Reading a Binder Interface on a DUF2087 Domain Protein

The target is a DUF2087 domain-containing protein from Streptomyces, and the binder is a 70-residue helical miniprotein. The surface it covers has two parts: a loop that offers a charged pair, a hydrophobic residue and an aromatic one, and neighbouring strands that expose two tryptophans among charged residues. Every structure and every outcome below is computed by a prediction model; none has been tested in the laboratory.

Target sequence: MSAHVWVGVMYRTQPPVPHELRGFLQDGRLLRLPAKYGKQLLVLDYLARAAFEPDRIYDEPAVNDILRGWCERGQTDHAAVRRALVEAAQLRRDPVQGWYWRAED

Starting binder sequence: QPPTLAEVLAAVDEVRRERGLPPDGRRESAGQLLARLADGESSSNERLRDLARFLKDDPAFAREVRRRLQ

Structure prediction before any mutation:
């Protein structure tokens, strides 16, 4: 059971990684984003649910801190992942307030 | 630590109490927004969307809310 998703926060379990995504997600890390768009969307869906709490509002530094932890020793930088999450509508963004929040399932 | 929606709504309540009431009945006030979000069965995402929209339309109010969340 991985308990290292959020450095400095209370310990919590991650959702099980779906079998087909295990080449991309392991032990609270995003190893790389899939090249195939459909599988990329599945990885981003998992990541949004595993990395961000419902009903919580994040600023960009907080999002970056969380995603840096996921992208550690991986092939994709956290800013690219943040943009991908927003583009896939997994993370909502309000540029005026500088807020992000997890989209509903 | 990122605030919860509840904490942001509490900050909105504090700021509206301090600013007093705008007289324009054509626009939803902060008090009306809070009452609607409390009474509705809207999801957290819908509440966040509506809150962000309200704050976009009143930058001075939004600045005060953000100050209280720091």
């Amino acid at each position: 059971m991985s308990a290292h998703v959020w450095v400095g926060v209370m310990y919590r379990t991650q959702p099980p990684v779906p079998h087909e995504l295990r080449g991309f997600l392991q032990d609270g890390r995003l190893l790389r984003l899939p090249a195939k768009y459909g599988k990329q969307l599945l990885v981003l869906d998992y990541l949004a649910r595993a990395a961000f709490e419902p009903d919580r509002i994040y600023d960009e530094p907080a999002v970056n801190d969380i995603l840096r932890g996921w992208c550690e020793r991986g092939q994709t930088d956290h800013a690219a992942v943040r943009r991908a999450l927003v583009e896939a509508a997994q993370l909502r963004r309000d540029p005026v307030q500088g807020w992000y929040w997890r989209a509903e399932d | 630590q990122p605030p919860t929606l509840a904490e942001v709504l509490a900050a909105v309540d504090e700021v509206r109490r301090e600013r007093g009431l705008p007289p324009d009945g054509r626009r939803e006030s902060a008090g009306q927004l809070l009452a609607r979000l409390a009474d509705g069965e809207s999801s957290s995402n819908e509440r966040l969307r509506d809150l962000a929209r309200f704050l976009k339309d009143d930058p001075a109010f939004a600045r005060e809310v953000r100050r209280r969340l720091q």

On the target, the loop runs through Asp55, Arg56, Ile57 and Tyr58, while the strands present Arg92, Arg93, Asp94, Trp99 and Trp101. Gln97 lies in the turn between the strands, and Glu104 lies in a loop beyond them. In the starting model, the binder's N-terminal segment (Pro2, Pro3, Leu5) follows the target loop, largely through backbone hydrogen bonds. Binder helix 3 lies across the strands: Leu48 touches Ile57 and Trp101, Leu51 and Leu55 touch Trp99, and Asn45 hydrogen-bonds with Trp101. Each mutant below is compared with the parent sequence, meaning the best design so far.

1. The first mutant carries Val8 to Ile. Binder Val8 sits in helix 1, where its side chain rests against target Ile57 and Trp99. The replacement keeps the position hydrophobic but adds one carbon. The mutant comes out behind in the prediction, and the parent sequence stands. The model does not settle on a reliable placement, so new contacts cannot be read; perhaps the larger side chain fits less well between Ile57 and Trp99.

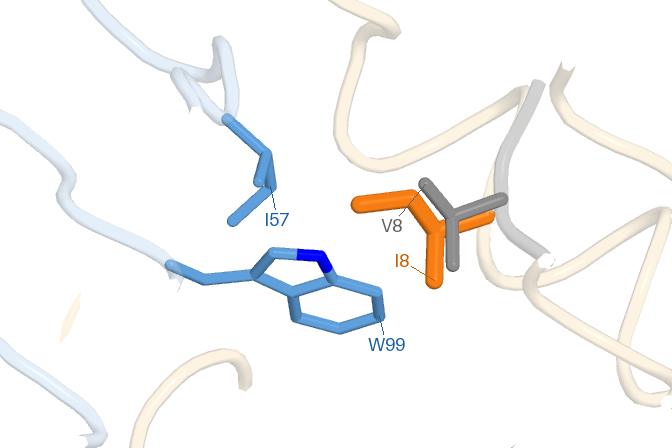
Binder Val8 to Ile beside target Ile57 and Trp99, with the old side chain in gray, the new one in orange and target residues in blue. These views use one predicted model apiece and draw its polar contacts as dashes; the description keeps to bonds found in a majority of the models.

2. The next replacement is Ala52 to Val, in binder helix 3. Alanine's small methyl group touches only target Asp94. This mutant is predicted to bind more tightly than the parent sequence, so Val52 is carried forward. Valine still meets Asp94 and now also reaches Trp99 and Trp101, while neighbouring Leu51 loses its contact with Trp99. A likely reason is that the larger hydrophobic side chain covers more of the tryptophan surface.

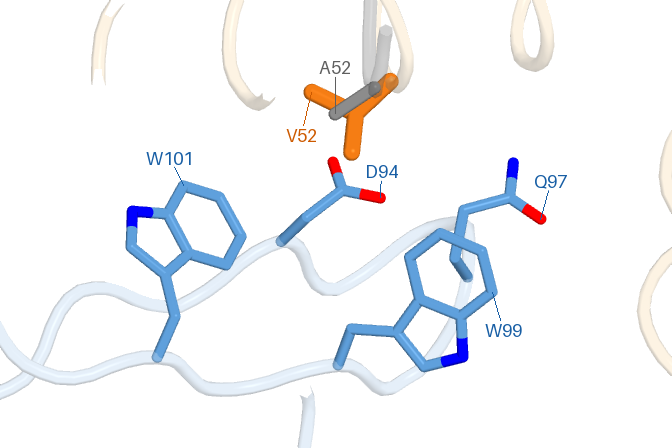
Binder Ala52 to Val near target Asp94, Gln97, Trp99 and Trp101.

3. Now the N-terminal loop: Thr4 to Ile. Binder Thr4 lies against target Arg56, a charged residue. The replacement trades a small side chain with a hydroxyl for a larger, purely hydrocarbon one. It is computed to be strongly unfavorable, and threonine stays. No trustworthy pose emerges for the mutant. One possible reason is that isoleucine is both bulkier than threonine and without its polar group beside the arginine.

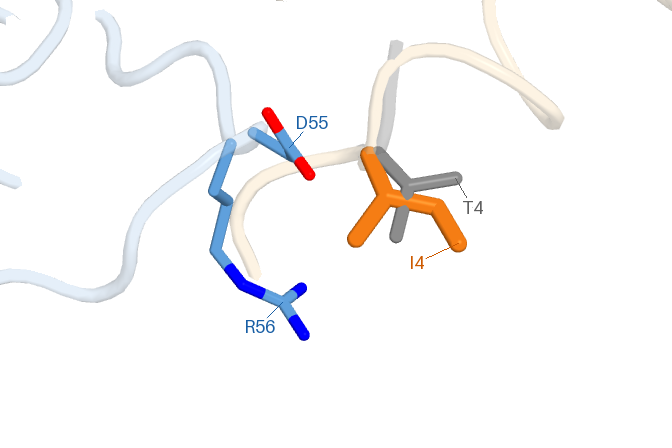
Binder Thr4 to Ile near target Asp55 and Arg56.

4. Two replacements in helix 3 come together: Ser44 to Met and Leu51 to Ile. Ser44 hydrogen-bonds with target Asp55, and its backbone hydrogen-bonds with Glu104. Leu51 has no steady target contact in this parent sequence. The double mutant comes out ahead in the prediction, and both changes are kept. Met44 loses the hydrogen bond to Asp55 but lies against that residue, and the backbone bond to Glu104 survives. Ile51 still has no steady contact, while binder Leu69 now touches Trp99. Added hydrophobic contact may help, but the pair was tried as a unit, so neither change can be credited alone.

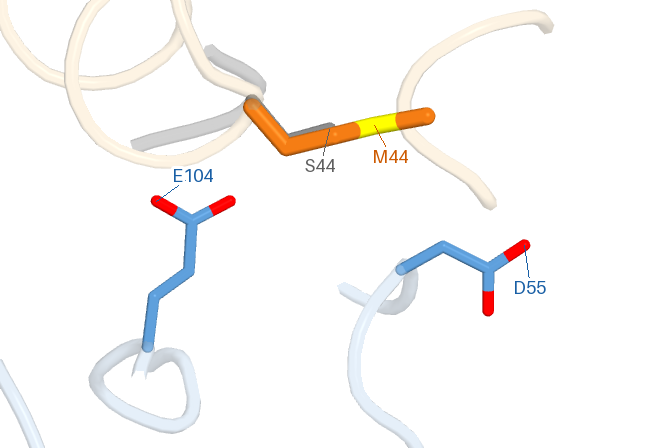
Binder Ser44 to Met near target Asp55 and Glu104.

5. The fifth mutant has Glu64 to Asp, in binder helix 4. The charge is unchanged and the side chain is one carbon shorter. Glu64 has no steady contact with the target. Even so, the mutant falls far behind the parent sequence, which is retained. The predicted complex is too uncertain to interpret, and the contacts offer no explanation for so large a drop.

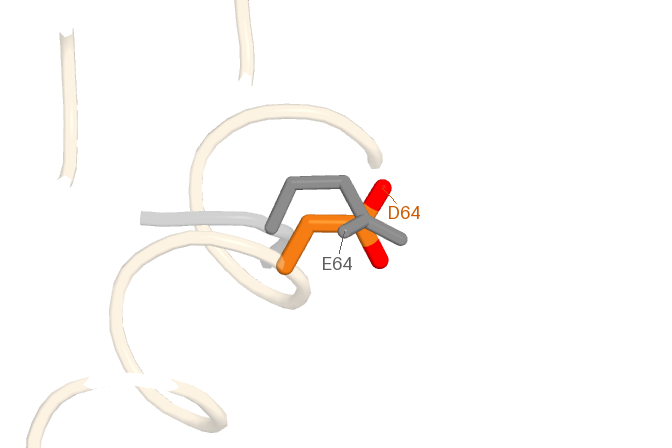
Binder Glu64 to Asp, with no target residue close enough to be drawn.

6. Here Val8 to Ile and Glu64 to Asp are combined. Val8 touches target Ile57 and Trp99; Glu64 touches nothing steadily. The double mutant is predicted to bind much more weakly, and neither replacement is adopted. Again the pose is unreliable. The extra bulk at position 8 may contribute, but this pairing cannot divide the loss between the two changes.

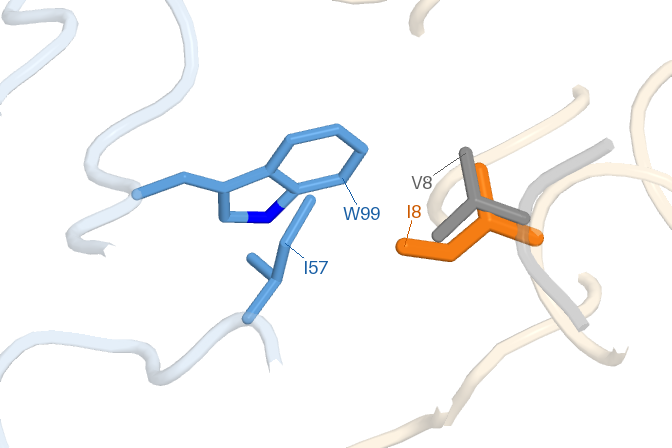
Binder Val8 to Ile, from the mutant that also carries Glu64 to Asp, near target Ile57 and Trp99.

7. Val8 to Ile returns alone, this time in a parent sequence that contains Met44, Ile51 and Val52. Val8 still rests against target Ile57 and Trp99. The outcome is computed to be highly unfavorable, a wider deficit than the same replacement showed in the starting sequence, and valine remains. With no dependable pose, the cause stays open, though a tight fit around position 8 would suit both results.

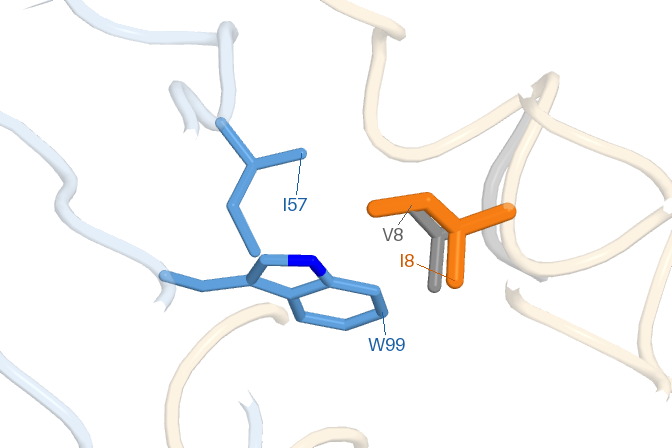
Binder Val8 to Ile, as a single replacement in the later parent sequence, near target Ile57 and Trp99.

8. Three replacements are made at once: Val8 to Ile, Phe54 to Tyr and Glu64 to Asp. Val8 has its usual contacts with target Ile57 and Trp99, whereas Phe54 and Glu64 have no steady ones. This mutant lands far behind in the prediction, so the parent sequence is unchanged. The model does not place it with confidence. Extra size at position 8 remains a possible factor, but the triple does not show what tyrosine at 54 does by itself.

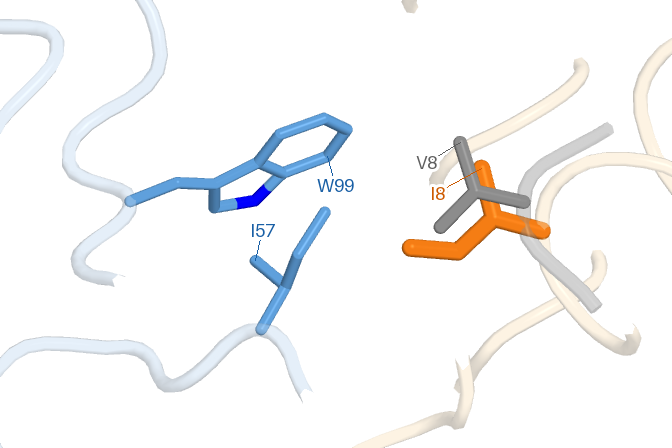
Binder Val8 to Ile, from the triple mutant with Phe54 to Tyr and Glu64 to Asp, near target Ile57 and Trp99.

9. Attention moves to the end of helix 4 with Leu69 to Tyr. Binder Leu69 lies against target Trp99. Tyrosine is larger and aromatic, and it brings a hydroxyl group. The prediction puts this mutant well behind, and leucine is retained. Its arrangement at the interface is unresolved. Tyrosine's added size and polarity may suit this spot less well than a compact hydrophobic side chain.

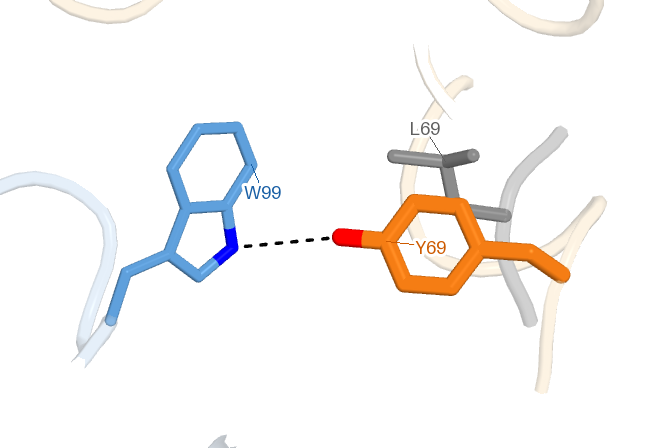
Binder Leu69 to Tyr beside target Trp99.

10. This mutant combines Pro2 to Leu, Thr4 to Ser and Leu48 to Thr. Pro2 lies against target Arg56 and Tyr58 and makes a backbone hydrogen bond to Arg56. Thr4 also touches Arg56, and Leu48 covers parts of Ile57 and Trp101. Together the replacements are predicted to weaken binding greatly, and all three are dropped. No new contacts can be trusted. Putting a smaller, polar threonine where leucine meets two hydrophobic surfaces is a plausible cost, but the three effects cannot be separated.

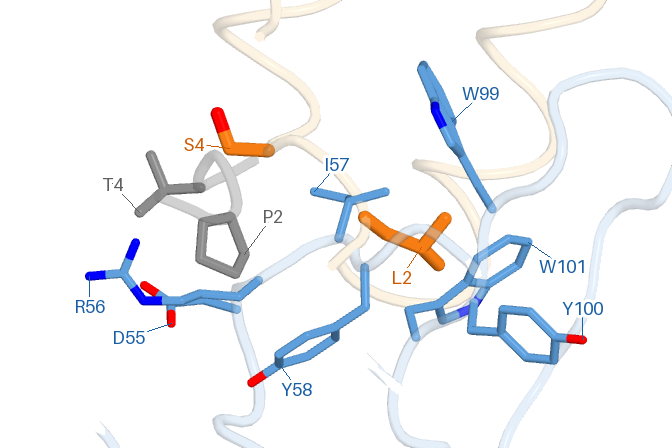
Binder Pro2 to Leu and Thr4 to Ser, with the mutant laid onto the earlier design's pose, near target Asp55, Arg56, Ile57, Tyr58, Trp99, Tyr100 and Trp101.

11. Another triple mutant brings Pro3 to Arg, Thr4 to Leu and Arg49 to Asn. Pro3 shares a backbone-to-backbone hydrogen bond with target Ile57, Thr4 rests on Arg56, and Arg49 has no steady contact. The set is computed to be far less favorable than the parent sequence, which stays in place. The mutant's pose is not reliable. A positive charge introduced at position 3, near target Arg56, could be repelled, although the trial does not isolate that effect.

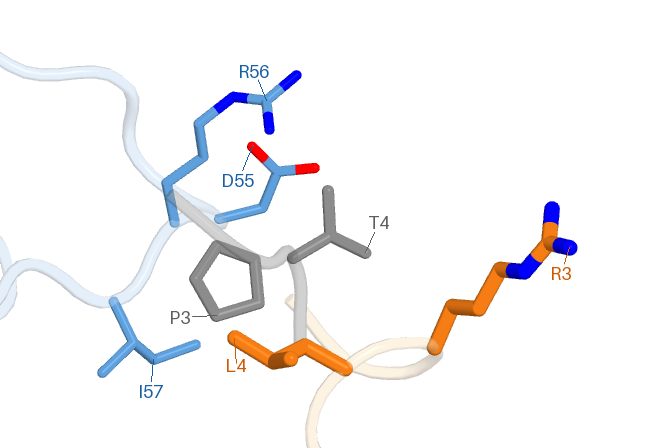
Binder Pro3 to Arg and Thr4 to Leu, with the mutant laid onto the earlier design's pose, near target Asp55, Arg56 and Ile57.

12. Met44 to Ser and Val52 to Ala together restore two residues of the starting sequence, while Ile51 stays. Met44 touches target Asp55 and keeps a backbone hydrogen bond to Glu104; Val52 touches Asp94, Trp99 and Trp101. The double mutant trails by a large margin, so methionine and valine remain. Its interface cannot be read with confidence. Both replacements remove hydrophobic surface, which may explain the loss, but their shares are unknown.

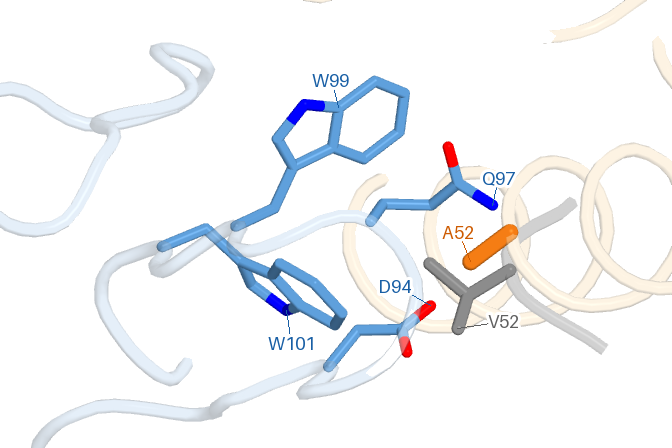
Binder Val52 to Ala near target Asp94, Gln97, Trp99 and Trp101.

13. A single replacement in helix 3, Arg49 to Thr, exchanges a long, positively charged side chain for a short, neutral one. Arg49 has no steady target contact in the parent sequence. The mutant is nevertheless predicted to bind far more weakly, and arginine is kept. Thr49 has no steady contact either, so the listed contacts do not account for the result.

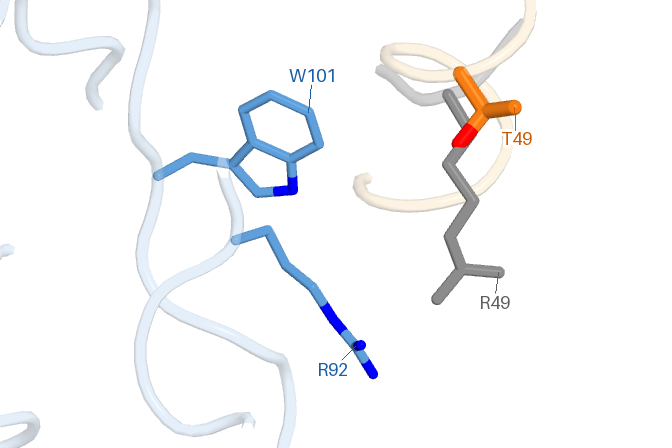
Binder Arg49 to Thr near target Arg92 and Trp101.

14. Thr4 to Ser is now tested alone. Binder Thr4 rests against target Arg56, and serine keeps the hydroxyl while losing a methyl group. This mutant, too, comes out far behind in the prediction, leaving threonine in place. The model gives no dependable placement. The missing methyl may matter, which would mean that the hydroxyl alone is not enough here.

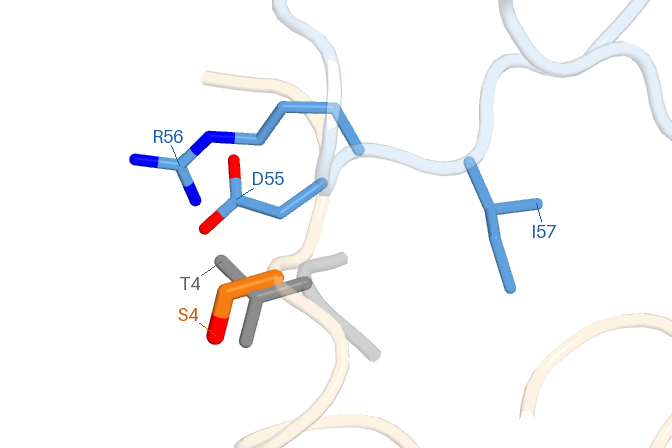
Binder Thr4 to Ser near target Asp55, Arg56 and Ile57.

15. Arg47 to Ile, Phe54 to Tyr and Glu64 to Asp are introduced together. None of the three original residues has a steady target contact. The triple mutant comes out far ahead in the prediction, and all three replacements enter the parent sequence. The new residues do not steadily touch the target either. Elsewhere, Met44 gains contact with Ile57, Asn45 loses contacts with Ala103 and Glu104, and Val52 loses Trp101. These mixed shifts do not explain the large gain, and no single replacement can claim it.

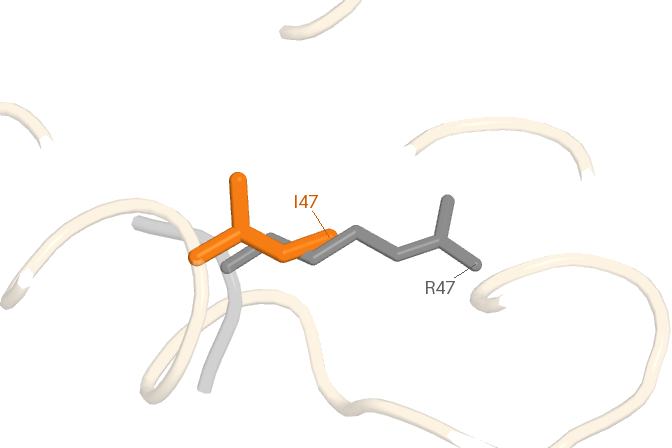
Binder Arg47 to Ile, with no target residue close enough to be drawn.

16. This mutant has Pro2 to Gly, near the start of the chain. Binder Pro2 lies against target Arg56 and Tyr58, and its backbone hydrogen-bonds to Arg56. The replacement is computed to be far from favorable, and proline stays. Gly2 keeps the backbone hydrogen bond but loses the side-chain contacts, and Thr4 no longer touches Arg56. Glycine has no side chain to cover the target here, which probably contributes.

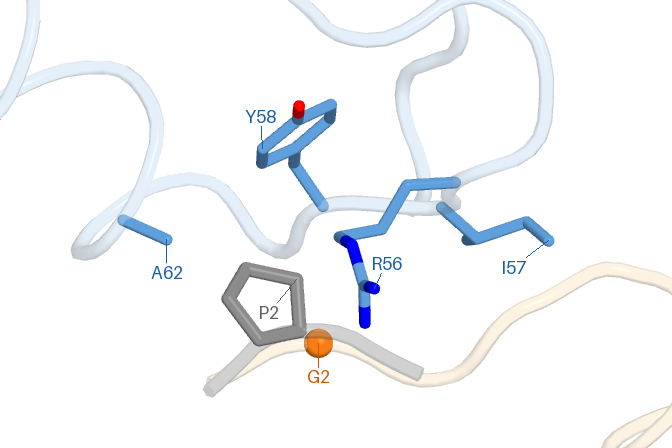
Binder Pro2 to Gly near target Arg56, Ile57, Tyr58 and Ala62.

The overall best design is therefore the parent sequence from trial 15. It carries Met44, Ile47, Ile51, Val52, Tyr54 and Asp64, and is predicted to be far better than the start.

Final binder sequence: QPPTLAEVLAAVDEVRRERGLPPDGRRESAGQLLARLADGESSMNEILRDIVRYLKDDPAFARDVRRRLQ

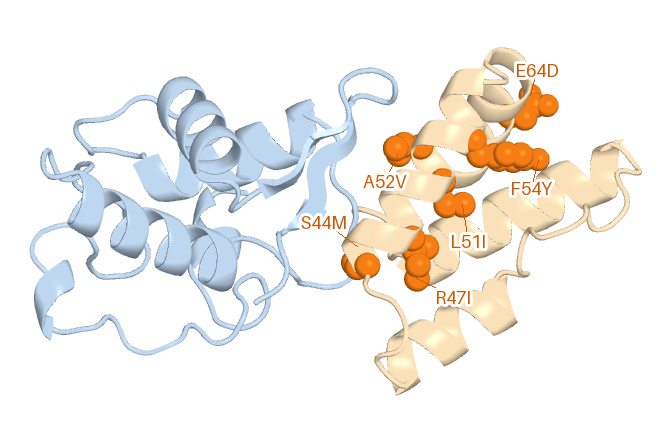
The whole final complex, with the target in pale blue, the binder in pale orange and the side chains that differ from the start as orange spheres.

What does this target want from a binder? The predictions favor an N-terminal segment that follows the target loop at Asp55 to Tyr58. Proline at binder position 2 supplies side-chain contact that glycine lacks, and threonine at 4 does better than serine or isoleucine, each tested alone. Across the tryptophans, they favor fitted hydrophobic side chains: valine at 8 rather than isoleucine, valine at 52 rather than alanine, and leucine at 69 rather than tyrosine. Leucine at 48 also covers Ile57 and Trp101, but its replacement was tested only in company. Methionine at 44 looks useful beside Asp55, Arg56 and Ile57, though its value was never isolated.

Arginine at 49 is worth keeping. In the final model it hydrogen-bonds to the backbone of target Arg93 and lies against Trp101, despite the like charge of nearby Arg92. What to avoid, on these predictions, is extra bulk at position 8, lost side-chain contact at position 2, and the assumption that a residue without target contacts is free to change. Aspartate at 64 teaches that last point best: alone it is predicted to be costly, yet it belongs to the strongly favored triple. Its effect appears to depend on the surrounding sequence, and the contacts do not show why.